Nanobody design against ribosomal protein bS6

A tryptophan on one strand of the target stands out at this binding site, among neighbours that mix hydrophobic and charged side chains. The target is the small ribosomal subunit protein bS6 from Lactobacillus, and the binder is a nanobody. None of these binders has been made or assayed, and all structures and outcomes are computed.

Target sequence: MTTKYEVTYIIKPDIDDEAKKAVVDKYDKLIADNGATMVESKDWGKRRFAYEINKYREGTYHIMTFTAEDANAVDEFGRLSRIDNQVLRSMTVKLDK

Starting nanobody: QVKLEESGGGSVQAGGSLRLSCAASGHTRNYYAAGWFRQVPGKEREGVARIFPDADFAWYADSVRDRFTISQDNAKNTVYLQMNSLKLEDTAIYYCTLVVEPSPGSGYYEMVWGQGTQVTVSS

The predicted pose of the binder on its target:
């Protein structure tokens, strides 16, 4: 059964554009390597937080939307993003359609 | 258990306005996002607007940008959708949604849906 996912992750605000691109490319590849089909991968820009996250008050939001037949991509993303020091927070939403 | 109740739907002539409300009750602690989807019979649900309480922005579908405004009142656990300059194509069932993290700190979220409220735009 094909499931649609939305994954949002927040990148540290103080890295340059080349480093940011490398992070985005890494996770775009990770999603594809784990059996998912990317629908959209968007930079929503730097946004200010209502509260501090790891002593930062802002970060760059990146949103991936993809479809998958299983949870391999979302599980691997969750595991790696939680230990990635360039990622302040990640959020995975299962979209029922 | 989170429970969502929509209100404010109804019939309106094209060019008119409606304000939808969505009251949340139950376990409505921290949520990642709140929003509105709509569905025309025979078509897939589509996102209309989303607000992110932890950040300073809202998202809108291109078809409603500049006509619809999403807002929230955290003290009342209520999300609003102000719909202006309504068009015939805005006719749909509108669903309130809340994106919650059932296991705090997990990074996994679930979407909670309301029952829907009908909006009908006539010429």
């Amino acid at each position: 059964m094909t499931t649609k996912y939305e994954v949002t992750y927040i990148i540290k605000p103080d890295i340059d554009d080349e480093a940011k691109k490398a992070v985005v490319d890494k996770y775009d590849k990770l999603i594809a390597d784990n059996g998912a089909t990317m629908v959209e991968s968007k930079d929503w820009g730097k946004r200010r937080f209502a509260y501090e996250i790891n002593k930062y008050r802002e970060g760059t939001y990146h949103i991936m939307t993809f479809t998958a037949e299983d949870a391999n991509a979302v599980d691997e993303f969750g595991r790696l993003s939680r230990i990635d020091n360039q990622v302040l927070r990640s959020m995975t939403v299962k979209l029922d359609k | 258990q989170v429970k969502l109740e929509e209100s404010g739907g109804g019939s309106v002539q094209a060019g008119g306005s409606l304000r939808l409300s969505c009251a949340a009750s139950g376990h409505t602690r921290n949520y990642y996002a709140a929003g509105w989807f709509r569905q025309v019979p025979g078509k897939e649900r589509e996102g209309v607007a989303r607000i992110f309480p932890d950040a300073d922005f809202a998202w809108y579908a291109d078809s409603v940008r500049d006509r619809f405004t999403i807002s929230q009142d955290n003290a009342k656990n209520t999300v609003y959708l102000q719909m202006n300059s309504l068009k015939l194509e805005d006719t749909a069932i509108y669903y309130c949604t809340l994106v919650v993290e059932p296991s705090p700190g997990s990074g996994y979220y679930e979407m909670v849906w309301g029952q829907g409220t009908q909006v009908t735009v006539s010429s």

Numbering runs sequentially along each chain and follows no antibody scheme. At the start, the binder's CDR2 lies against the target's tryptophan, W44, and nearby Y61, while CDR3 runs along the target strand carrying M91 and T92. Each candidate makes one mutation in the binder and is compared with the working design, the best so far.

1. W59M changes a CDR2 tryptophan that rests against the target's W44. The mutation is predicted to stabilize the complex and enters the working design. Methionine keeps the W44 contact and also reaches the target's I63, probably because a flexible chain fits between them better than a rigid ring. Contacts shift in CDR3 too, so the gain may not be purely local.

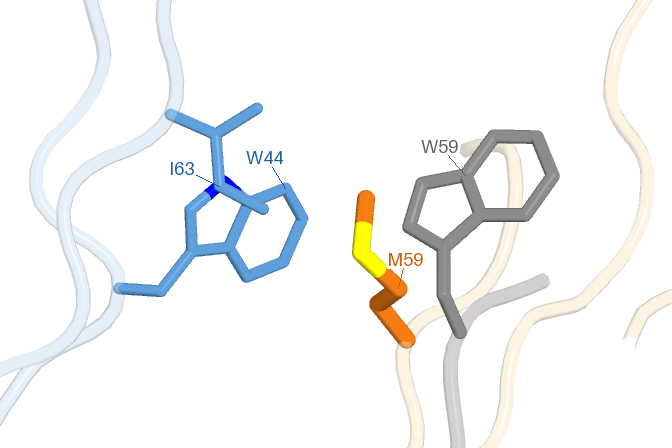
W59M beside target W44 and I63, with the old side chain in gray, the new one in orange and target residues in blue. Here and below, any dashes link polar atoms that lie close in one sampled model; a bond that most other predictions lack is treated as absent in the text.

2. M111A shortens a CDR3 methionine that lies on the target's V93 and L95. Predicted stability hardly moves, and M111 stays. Alanine only grazes target V93 and K94, which suggests that the methionine's packing contributes little in this design.

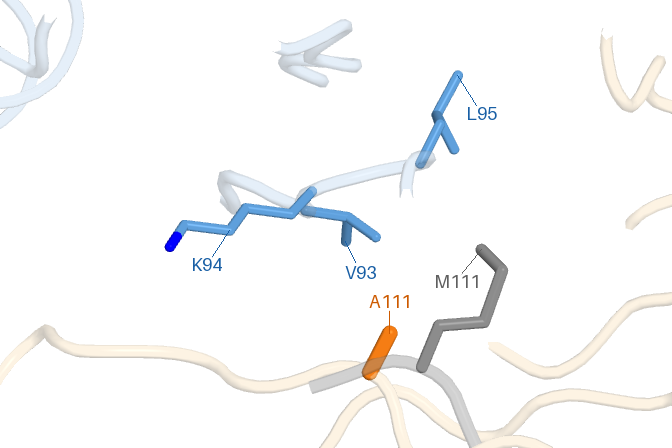
M111A with target V93, K94 and L95.

3. Y109F removes the hydroxyl from a CDR3 tyrosine that sits against the target's M91. The complex is predicted to be about as stable as before, so tyrosine is retained. Phenylalanine meets M91 too, as expected if the ring supplies that contact.

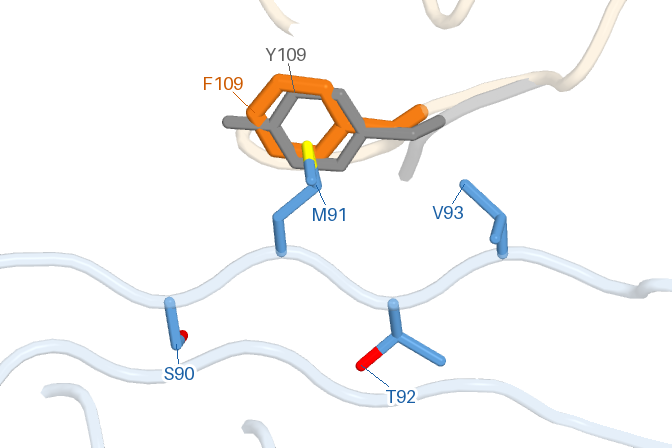
Y109F near the target stretch from S90 to V93.

4. D54Q replaces a CDR2 aspartate that forms a salt bridge with the target's R89, touches and hydrogen-bonds to its Y51, and pairs with its A50 backbone. This candidate is predicted to stabilize the complex and becomes the working design. Glutamine keeps the backbone pairing, hydrogen-bonds to R89 and the Y51 backbone, and lies against F49, Y51 and I53. The broader fit of a longer, neutral side chain apparently outweighs the lost charge pair.

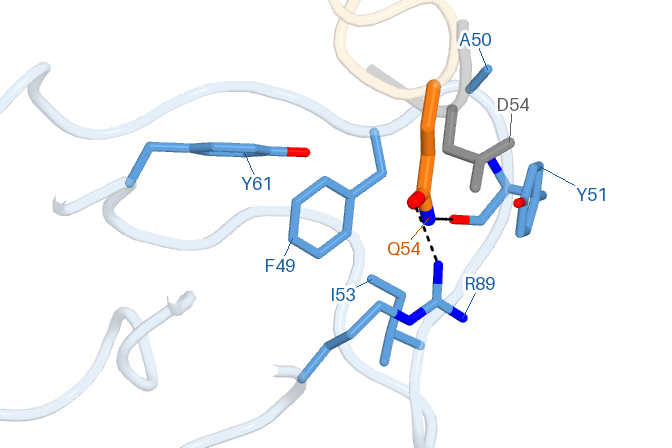
D54Q among target F49, A50, Y51, I53, Y61 and R89.

5. Y108R alters a CDR3 tyrosine that has no persistent target contact in the current working design. The prediction is essentially unchanged, and the mutation is not kept. Arginine finds no lasting partner either, which probably explains the lack of effect.

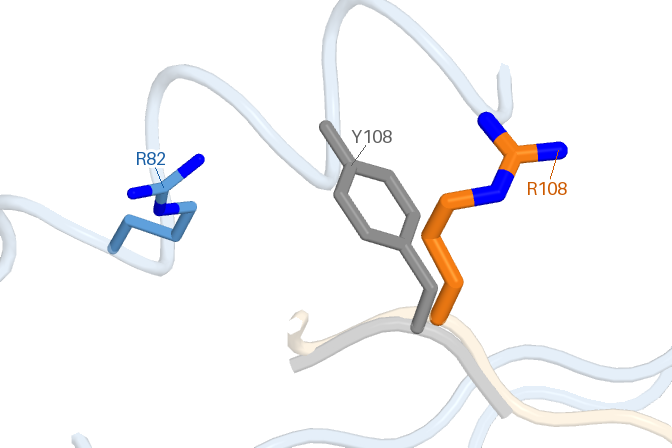
Y108R with target R82.

6. G107E adds an acidic side chain to a CDR3 glycine whose backbone hydrogen-bonds to the target's R82. It is predicted to destabilize the complex and is dropped. Glutamate forms a salt bridge with R82 in place of that bond, and binder Y108 and Y109 gain contacts, so the contacts alone do not explain the loss. The loop may depend on glycine's small size or backbone freedom.

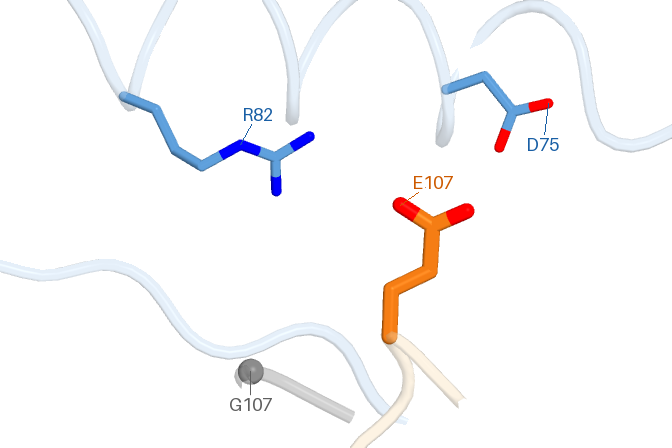
G107E near target D75 and R82, with the old binder laid onto the new pose.

7. V99F enlarges a CDR3 valine that touches the target's V93. A large stabilization of the complex is predicted, and F99 joins M59 and Q54 in the working design. Phenylalanine has the same partner, but further along the loop binder G107 pairs with the backbone of target T92, while binder Y108 meets T92 and hydrogen-bonds to target D75. Although some packing is lost elsewhere, the ring plausibly props CDR3 in a better position against the strand.

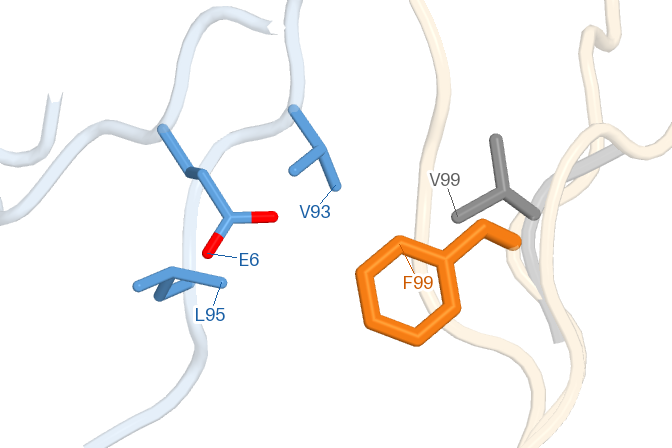
V99F with target E6, V93 and L95.

8. Q54W puts a bulky ring in place of the glutamine that contacts the target's F49, Y51 and I53 and bonds to the A50 and Y51 backbones. The predicted effect is destabilizing, so Q54 remains. Tryptophan holds on to A50 and still touches Y51, but loses F49, I53 and the bond to the Y51 backbone. This loop seems to suit a slender side chain with a polar tip.

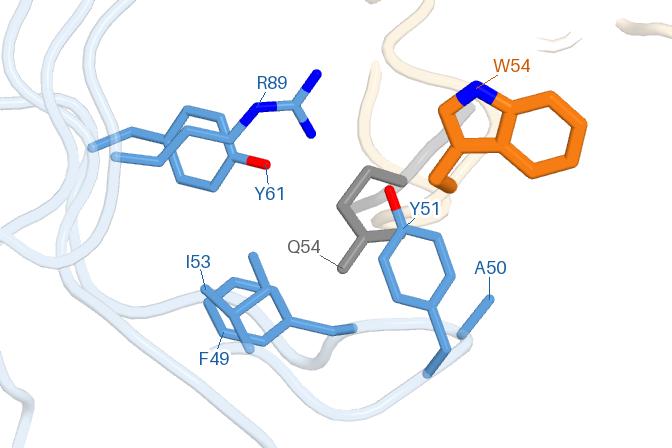
Q54W among target F49, A50, Y51, I53, Y61 and R89.

9. P102I exchanges a CDR3 proline that makes no sustained contact with the target. The candidate is predicted to neither stabilize nor destabilize the complex appreciably, and proline stays. Isoleucine also remains clear of the target, so its hydrophobic surface presumably has nothing to act on.

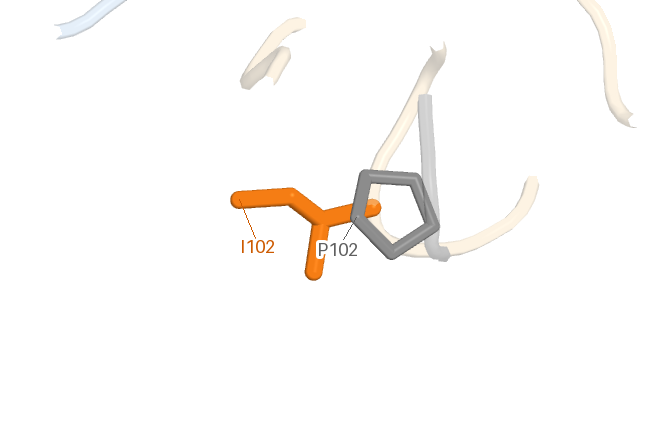
P102I, with no target residue close enough to be drawn.

10. Y109F is tried again, now that the tyrosine hydrogen-bonds to the target's R89, lies across M91 and V93, and pairs with the T92 backbone. Predicted stability is about level with the working design, which keeps Y109. Phenylalanine preserves everything except the bond to R89, so the hydroxyl appears dispensable even when it has a partner.

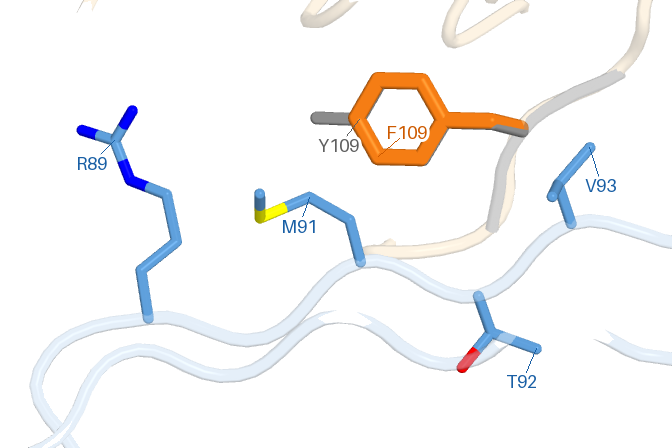
Y109F with target R89, M91, T92 and V93.

11. Y109R gives the same tyrosine position, facing target R89, M91, T92 and V93, a positive charge. This is predicted to destabilize the complex severely and is discarded. Arginine keeps M91 and T92 and bonds to the target's S90 backbone, but loses V93 and R89, while binder G107 lets go of T92. Removing the ring and placing a cation near R89 are both likely costs.

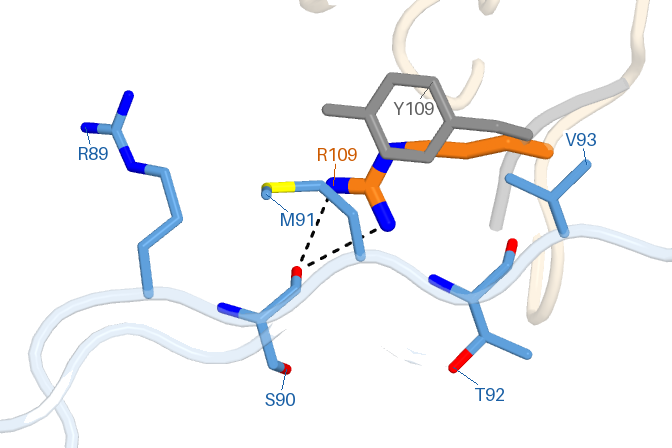
Y109R with target R89, S90, M91, T92 and V93.

12. F57K replaces the CDR2 phenylalanine nestled against the target's W44, R47 and Y61. The model predicts a much less stable complex, and F57 is retained. Lysine contacts only R47, through packing and a backbone hydrogen bond. New bonds from binder D56 to the target's R48 backbone do not compensate, suggesting that aromatic packing with W44 and Y61 is central here.

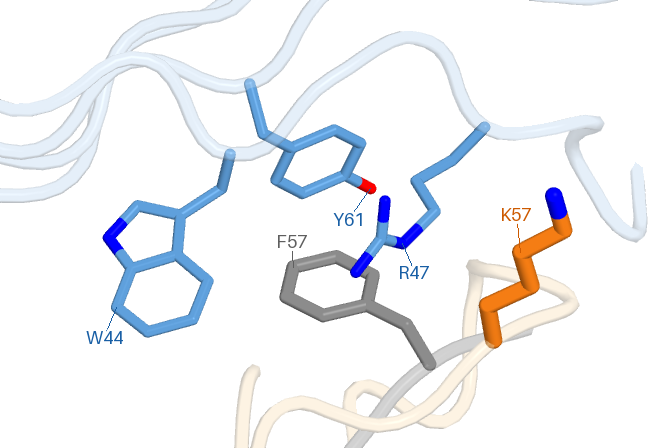
F57K with target W44, R47 and Y61.

13. G107D places a short acid at the glycine, which now pairs with the backbone of target T92. Destabilization is predicted, so glycine stays. Aspartate keeps the pairing and adds a salt bridge to target R82, but binder Y109 loses target V93. Both acids reach R82 and both fare worse, which suggests that this charge pair does not repay the cost of replacing glycine.

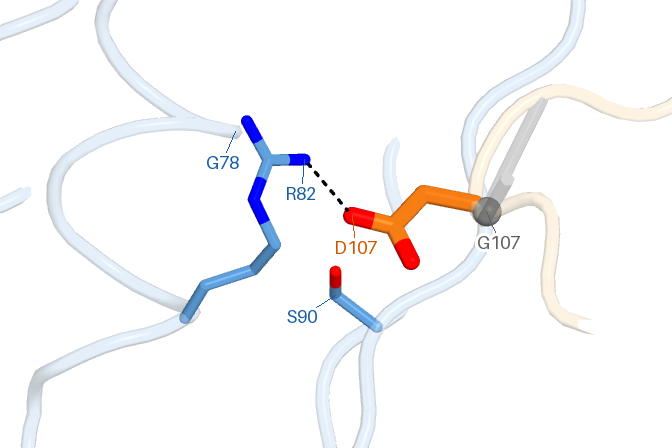
G107D with target G78, R82 and S90.

14. M59V substitutes a short, branched residue for the methionine spanning the target's W44 and I63. The candidate is predicted to destabilize the complex and is set aside. Valine touches W44 but misses I63, as the original tryptophan did, so reaching both is the likely source of methionine's advantage.

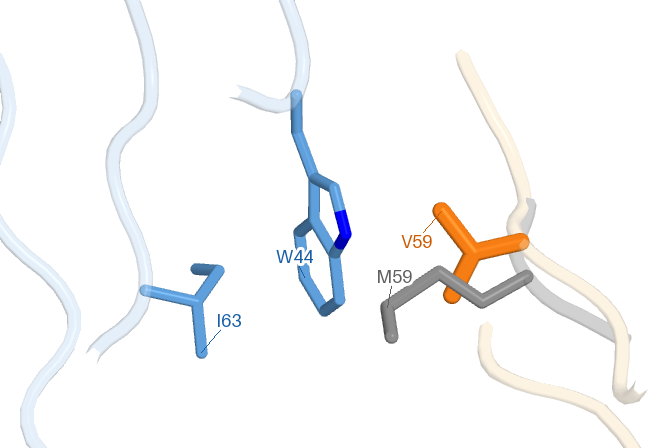
M59V with target W44 and I63.

15. Y109L puts an aliphatic side chain in place of the tyrosine that engages target R89, M91, T92 and V93. The complex comes out less stable in the prediction, and Y109 remains. Leucine lies against M91, T92 and V93 and keeps the backbone pairing, but the R89 bond goes, as does binder Y108's bond to target D75. Since phenylalanine does without the R89 bond at no clear cost, the flat ring probably matters more than hydrophobicity alone.

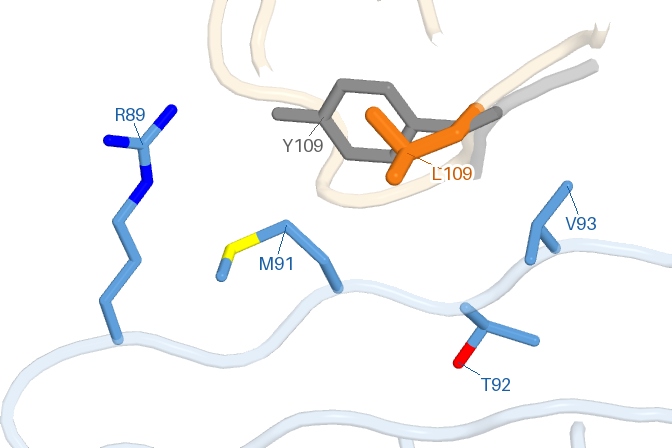
Y109L with target R89, M91, T92 and V93.

16. F99L trades the phenylalanine on the target's V93 for a smaller hydrophobic residue. It is predicted to destabilize the complex strongly and is not adopted. Leucine still touches V93, but binder Y109 loses that residue and binder M111 loses target L95. With valine and leucine both well behind phenylalanine, the ring seems to support the packing of the surrounding loop.

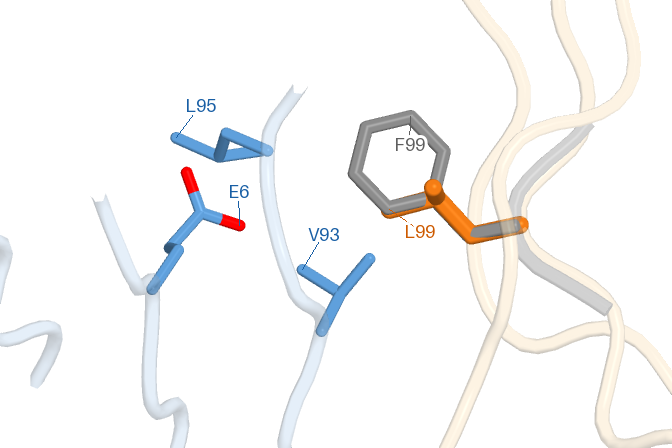
F99L with target E6, V93 and L95.

The best design overall is W59M+D54Q+V99F. It is predicted to form a far more stable complex than the starting nanobody, and its interface is modelled with confidence.

Final nanobody: QVKLEESGGGSVQAGGSLRLSCAASGHTRNYYAAGWFRQVPGKEREGVARIFPQADFAMYADSVRDRFTISQDNAKNTVYLQMNSLKLEDTAIYYCTLFVEPSPGSGYYEMVWGQGTQVTVSS

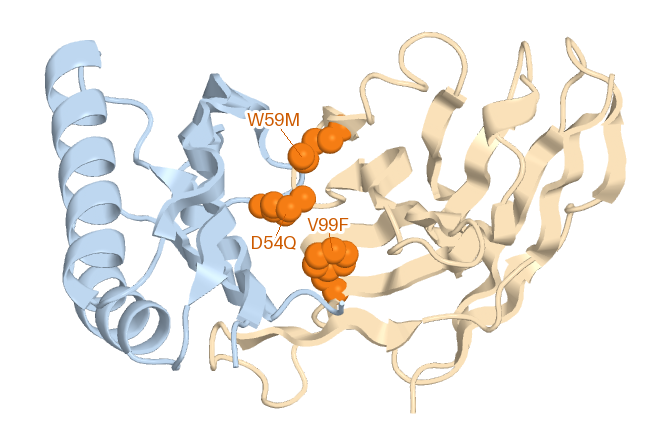
The final complex, with the target in pale blue, the binder in pale orange and the side chains that differ from the start as orange spheres.

On the CDR2 side, the predictions favor phenylalanine at binder position 57, against target W44, R47 and Y61, and a long, flexible hydrophobic residue such as methionine at 59, reaching target W44 and I63. At binder position 54 they favor glutamine, which packs along the target's F49 to I53 stretch while bonding to its backbone.

In CDR3 they favor phenylalanine at 99 over target V93, either tyrosine or phenylalanine at 109 over target M91 and V93, and glycine at 107, with the backbones of 107 and 109 paired to target T92. Binder positions 102, 108 and 111 each tolerate the one substitution tried, although 108 was varied only while it was out of contact. The final model also has salt bridges from binder R50 to target E6 and from binder E44 to target K97, neither tested by mutation.

The predictions argue against positive residues in place of the rings at 57 and 109, smaller aliphatic residues at 99 and 109, tryptophan at 54, tryptophan or valine at 59, and acids at 107. Overall, they favor well-fitted packing and backbone pairing over added salt bridges.